A phenylalanine on a loop, with arginines nearby, lay at the heart of the site on this target, a TfoX N-terminal domain-containing protein from Hyphomicrobiales. The binder was an antibody Fv. All structures and outcomes here were computed, so experiments might tell a different story.

Target: MDAEGIRELFADILPVRVRRLFGGLGVYDGEMIFALVFKGDIYLKTSPATLEHFVAAGCRPFTYEARSRERALGYWSLPDAALDDTDTLRIWTNLAREAARQKASRLKPRGSRLRPPLP

Starting design: VH: QVQLQQSGPRLVRPSQTLSLTCAISGDSIDSEDHVWSWIRQSPSRGLEWLGRTLAYVSGMNDYAVSVKSRITVNPDTSRNQFTLQLNSVTPEDTALYYCARDPNPLADNMAQPIDYWGQGTLVTVSS VL: QSALTQPASVSGSPGQSITISCTGTSSDIGDDNGVNWYQQHPDKAPKVLLYEVSKRASGVSSRFSGSKSGNTASLTISGLQAEDQADYHCSSETEKRGLVFGGGTKLTVL

The predicted pose of the binder on its target:
Amino acid sequence: MDAEGIRELFADILPVRVRRLFGGLGVYDGEMIFALVFKGDIYLKTSPATLEHFVAAGCRPFTYEARSRERALGYWSLPDAALDDTDTLRIWTNLAREAARQKASRLKPRGSRLRPPLP
Amino acid sequence: QVQLQQSGPRLVRPSQTLSLTCAISGDSIDSEDHVWSWIRQSPSRGLEWLGRTLAYVSGMNDYAVSVKSRITVNPDTSRNQFTLQLNSVTPEDTALYYCARDPNPLADNMAQPIDYWGQGTLVTVSS
Amino acid sequence: QSALTQPASVSGSPGQSITISCTGTSSDIGDDNGVNWYQQHPDKAPKVLLYEVSKRASGVSSRFSGSKSGNTASLTISGLQAEDQADYHCSSETEKRGLVFGGGTKLTVL
């Protein structure tokens, strides 16, 4: 699916921005990336709080193959049912956007933290 | 502070491989927040992005179409450095080459691009 | 041969405002594309001024501002100063060609 197809897929949910990255596409809510597109498959951002929904739905993690080391990027496949149903797509999209907000909150300036815990 | 220090030969013969190294201090090459890029500049073509690597994930590279058949960008985490290899060079590859630190496009937000540059290496391709 | 078109040169007097344009196709510099601006003094690496069309990089004066309308981005420098004399480059993150640059603009201050 190309960038125009991705914009059209999400059109009833939010206006997405689409940019090239590493041979695929990144999909953004404003400045927050919430999905990846690689080889025509869509992967949604996850967090520890949202991951259980993806596991329960039988989704697959996006992983890399090279130098025989697998690294999880925290993106999991979009369920196929969401491609055929806007209400289903909205639910999964909102999970991804929540995960993106949670990670963005974690990356707030370090100088605003009071003190790290003592080791 | 973050510094990028380039090294490599300044004269390369046509058909050979151009090879440059960029050593990083003040940051780790396998940072999840950054990717590592090569950019060149010539009077005839101006600035050209060549490629980038996300060092903490093996095989995550992105190369400019104009050079992708000839280019390899390799991270070396043990030496905290990354290399450019450009095969089968011609005089049109004569340029000032820069390495650079760039935000990771897989990160949560769009960040300031290319916040640190190497010092530049003028490479001449001539017989 | 640059994907983005910039004027070759622009000039202005101290205290004036000047604008440098950067134009391309909708696939190269359209609605989804982020536009960056770089300043380059002689014999130095480029330095980022603006990113995402209008955001100023850390430490960059508010005299530098950016905008985009249609397929044309603009860098505006107000209160022109002698040290603003430099080359200025635009770039765009494109979906098909990756990062592309303009041909550069030489700014001469009086």

Numbering is sequential along each chain. Binder residues are marked heavy or light, and unmarked ones belong to the target. Each round was compared with the reference, the best design up to that point.

Initially the phenylalanine, F22, was surrounded by heavy V35, L54, M60, D62 and P105. Heavy L106 rested on L21, L36 and L73, while acidic side chains from both chains paired with R7, R17, R19, R20 and R71.

Round 1 made heavy A107→G in CDR-H3, where alanine had grazed I33. This binder was predicted to stick better than the reference and replaced it. The glycine backbone hydrogen-bonded to K45, perhaps helped by its greater flexibility, although heavy E32 lost its salt bridge to R71.

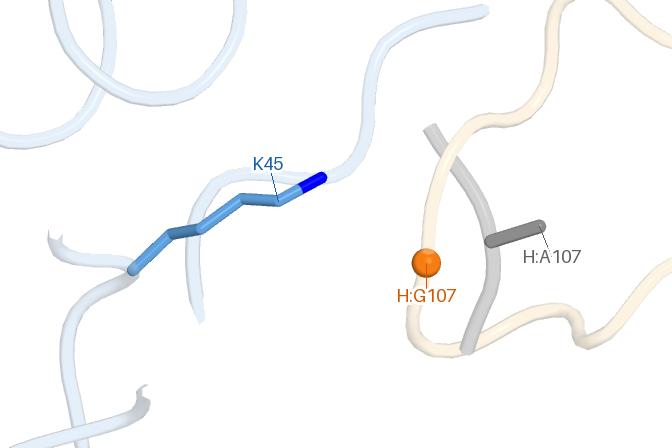
Heavy A107→G near K45, with the old side chain gray, the new one orange and target residues blue. Here and below, any dashes link polar atoms that lie close in one sampled model; the description keeps to bonds found in a majority of the models.

Round 2 tried heavy M60→H in CDR-H2, where methionine had lain against F22, Y64 and L73. The variant showed a large loss in predicted affinity. Histidine kept only F22, and the binder shifted. A rigid, polar ring probably suited this greasy patch less than a flexible, nonpolar chain.

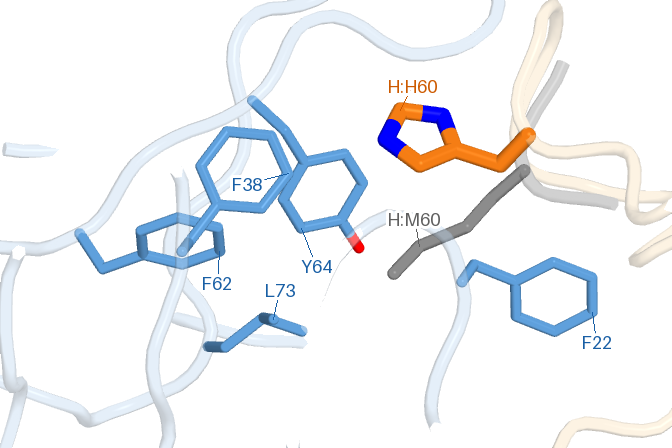
Heavy M60→H with F22, Y64 and L73.

Round 3 paired heavy D30→T with heavy L106→F. The aspartate had formed a salt bridge with R71, and the leucine had touched L21, F22 and L36. Introducing both lowered modelled binding. Phenylalanine added F38, L73 and Y75 to its packing, but threonine made no lasting contact, so the extra packing may not have repaid the lost charge pair.

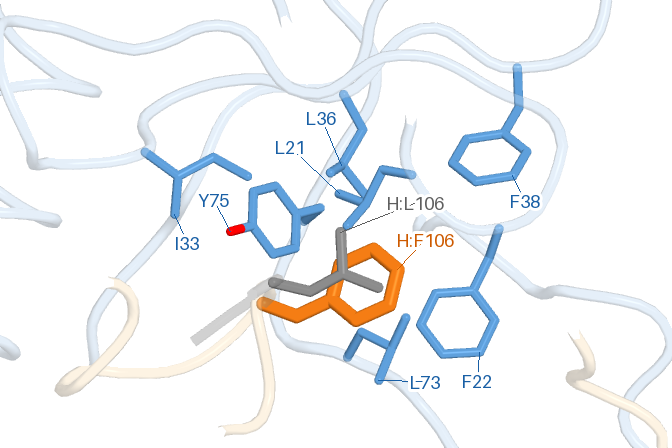
Heavy L106→F among L21, F22, L36 and F38.

Round 4 combined heavy Y56→G and heavy M60→F. The tyrosine had leaned on R71 and L73, the methionine on F22, Y64 and L73. Relative to the reference, this made a far poorer binder in the model. Phenylalanine reached F38 and F62 but left L73, glycine held nothing, and the binder moved. Either the missing tyrosine or the added bulk could have been responsible.

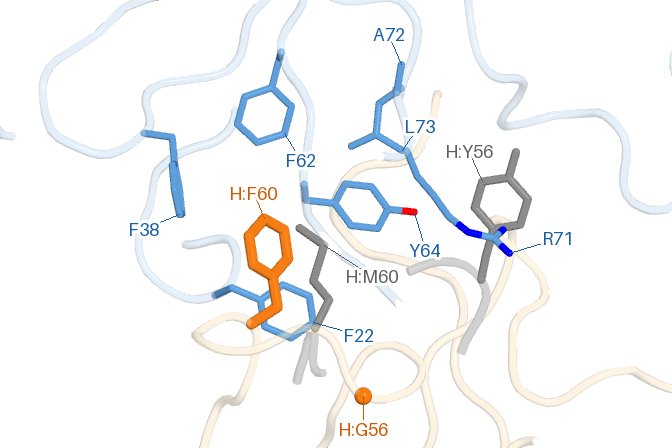
Heavy Y56→G and heavy M60→F with F22, Y64, R71 and L73.

Round 5 brought heavy M60→L, heavy P105→M, heavy D108→Y and light E52→R. The methionine had occupied its F22 patch, the proline had touched L21 and F22, the aspartate A104, and the glutamate had paired with R17 and R19. Versus the reference, the variant was predicted to bind worse. In a shifted pose, leucine lost L73, the new methionine lost F22, and tyrosine met L107. Arginine paired with E31 instead of the two target arginines, plausibly a poor trade, though no mutation was isolated.

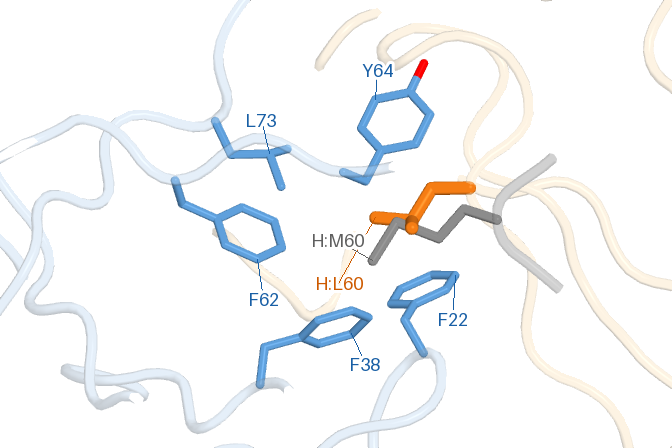
Heavy M60→L with F22, Y64 and L73.

Round 6 tested heavy Y56→E and heavy M110→V, replacing a tyrosine on R71 and L73 and a methionine on A104. The calculation suggested much poorer binding. The binder shifted, glutamate found no stable partner, and valine only brushed L107. A negative charge was apparently no substitute for the ring, even near arginine.

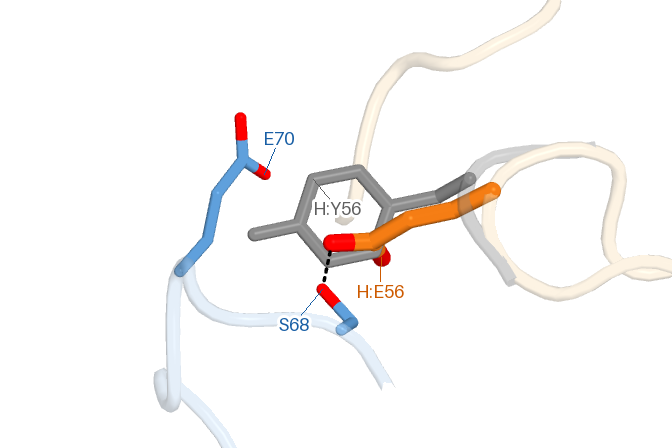
Heavy Y56→E near S68 and E70, with the old binder overlaid on the new pose.

Round 7 made heavy N109→K, heavy M110→I, light T94→S and light E95→M. In order, the old residues had hydrogen-bonded to the E31 backbone, touched A104, grazed R20 and paired with R7. This binder was expected to stick better and became the reference. Isoleucine settled against Y28 and E31, with a backbone hydrogen bond to the latter, and the new methionine covered V18 and R19. Lysine and serine made only faint contact, so the nonpolar packing seemed the likelier, though unproven, cause.

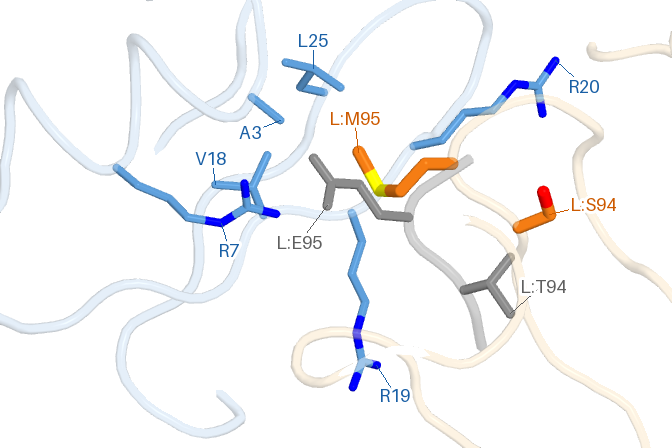
Light E95→M and light T94→S with R7, V18, R19 and R20.

Round 8 combined heavy Y56→M, heavy G59→L, heavy L106→F and light S94→M. Tyrosine had contacted R71 and L73, and leucine L21 and L73, while glycine and serine had skimmed Y64 and R20 respectively. Computed affinity fell. Phenylalanine spread across more hydrophobic surface, but the other three hardly engaged the target. Losing the tyrosine was again a possible cause.

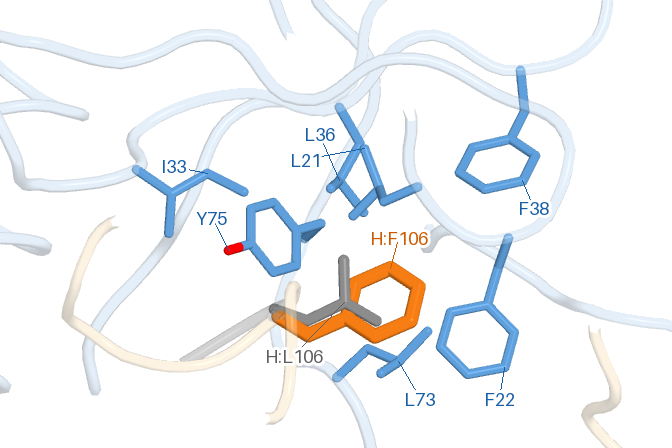
Heavy L106→F with L21, F22, F38 and L73.

Round 9 took heavy L106→F alone, replacing the leucine on L21 and L73. The mutation left predicted binding about the same and was not kept. The ring added F22, L36 and F38, while a hydrogen bond to Y28 and a salt bridge to R106 disappeared elsewhere. Those changes may have cancelled, a reminder that more packing need not help.

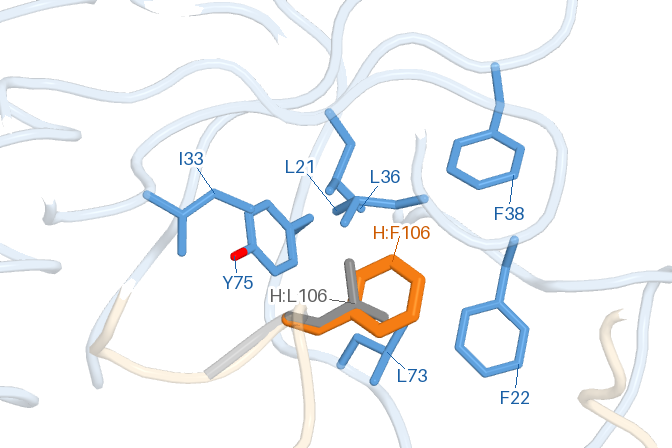
Heavy L106→F beside L21, L36, L73 and Y75.

Round 10 tried light M95→W in CDR-L3, where methionine had covered V18 and R19. This made a poorer predicted binder than the reference. Tryptophan also reached A3, R20 and L25, but light D32 lost its hydrogen bond to V18, and heavy R52 came near the like-charged R20. The bulky ring may have disturbed its neighbours.

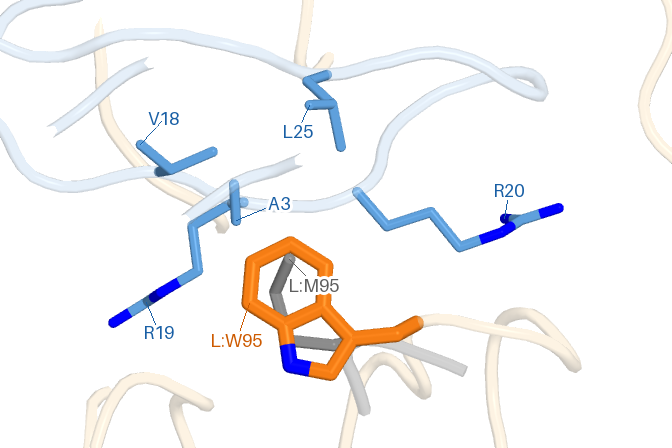
Light M95→W with A3, V18, R19, R20 and L25.

Round 11 made heavy E32→Q, heavy R52→Y, heavy Y56→D and heavy M60→L. Glutamate had grazed K108, arginine had touched F22, tyrosine R71 and L73, and methionine F22, Y64 and L73. Versus the reference, the variant bound worse in the model. Aspartate paired with R71, glutamine brushed it, and the new tyrosine hydrogen-bonded to the F22 backbone. However, heavy positions 56, 57 and 60 all released L73, which possibly outweighed those gains.

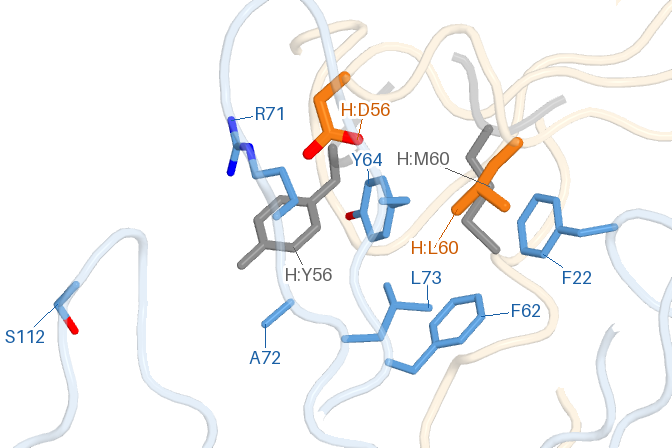
Heavy Y56→D and heavy M60→L with F22, Y64, R71 and L73.

Round 12 tested heavy L54→I, at a CDR-H2 leucine resting on F22. The prediction suggested poorer binding. Isoleucine still met F22, but heavy V57 and heavy M60 lost L73 as the loop formed backbone hydrogen bonds to E65 and R67. Branching nearer the backbone may have reshaped the loop.

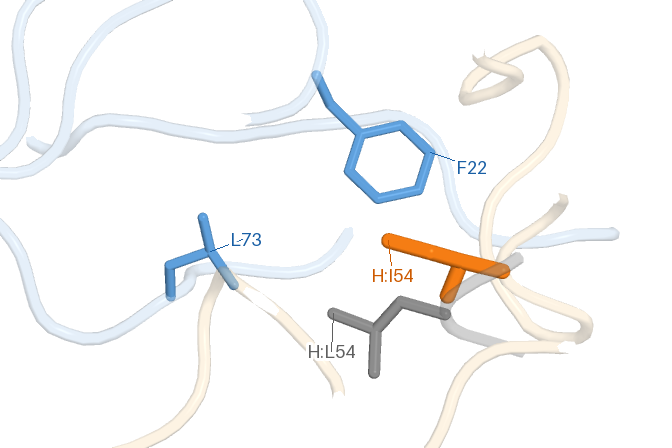
Heavy L54→I with F22 and L73.

Round 13 paired heavy D30→T with heavy G107→F. Aspartate had bridged to R71, and glycine had hydrogen-bonded to K45. This binder was predicted to stick about as well as the reference, which stayed. Phenylalanine kept the backbone bond and leaned on R106, while threonine merely grazed R71. The salt bridge was perhaps dispensable here, or offset by the new packing.

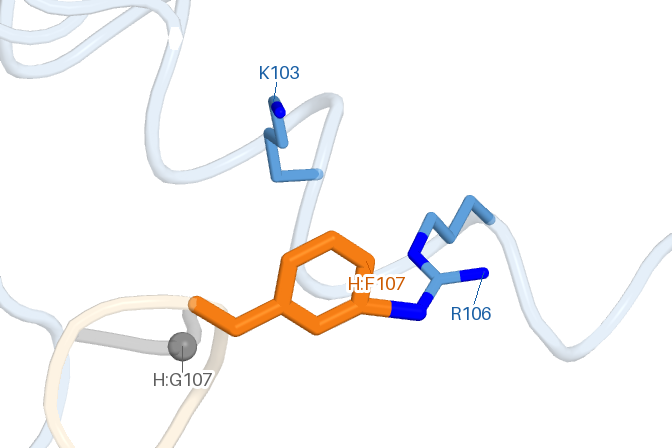
Heavy G107→F with K103 and R106.

Round 14 tried heavy L54→V, again replacing the leucine on F22. The variant lost predicted affinity. Valine retained F22, but CDR-H3 lost its backbone hydrogen bonds to Y75 and K45. Like isoleucine, valine branches at its first side-chain carbon, suggesting that shape mattered here beyond hydrophobicity.

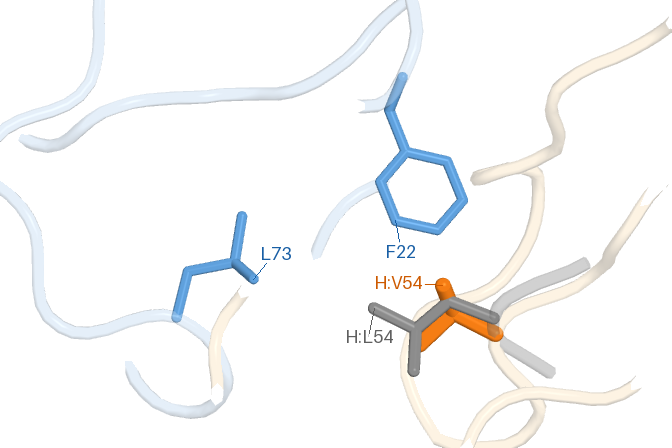
Heavy L54→V with F22 and L73.

Round 15 combined heavy P103→W and light N33→Q. Proline had made no lasting target contact, and asparagine had skimmed R19. Introducing the pair raised predicted binding, and both were kept. Tryptophan only brushed Y28 and glutamine R19, so the contacts did not explain the gain.

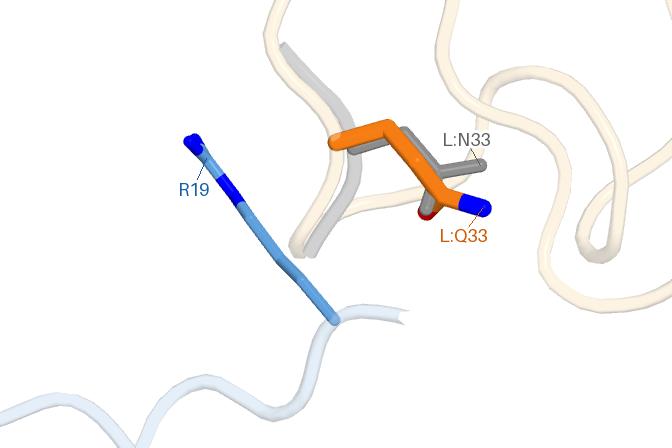
Light N33→Q beside R19.

That design was the best overall, predicted to bind far better than the start. It carried heavy P103→W, A107→G, N109→K and M110→I, with light N33→Q, T94→S and E95→M.

Final design: VH: QVQLQQSGPRLVRPSQTLSLTCAISGDSIDSEDHVWSWIRQSPSRGLEWLGRTLAYVSGMNDYAVSVKSRITVNPDTSRNQFTLQLNSVTPEDTALYYCARDWNPLGDKIAQPIDYWGQGTLVTVSS VL: QSALTQPASVSGSPGQSITISCTGTSSDIGDDQGVNWYQQHPDKAPKVLLYEVSKRASGVSSRFSGSKSGNTASLTISGLQAEDQADYHCSSESMKRGLVFGGGTKLTVL

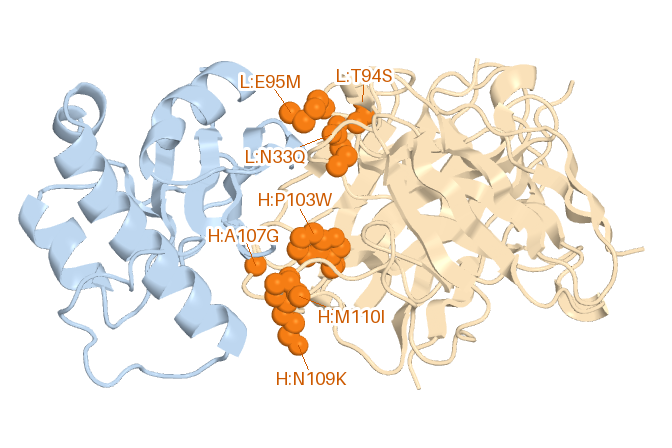
The final complex, with the target pale blue, the binder pale orange and side chains changed from the start as orange spheres.

The predictions favored a nonpolar grip on F22, Y64 and L73, with leucine at heavy 54, methionine at heavy 60 and tyrosine at heavy 56 against R71. In CDR-H3, heavy 106 accepted leucine or phenylalanine, and heavy 107 did well when its backbone reached K45. Isoleucine at heavy 110, methionine at light 95, tryptophan at heavy 103 and glutamine at light 33 were favored, though only within combinations. Around this core, the best design retained acids at heavy 62, light 32 and light 52 facing target arginines, and lysine at light 55 facing E31. The predictions disfavored isoleucine or valine at heavy 54, histidine at heavy 60, tryptophan at light 95, and every combination that replaced heavy Y56 or heavy M60.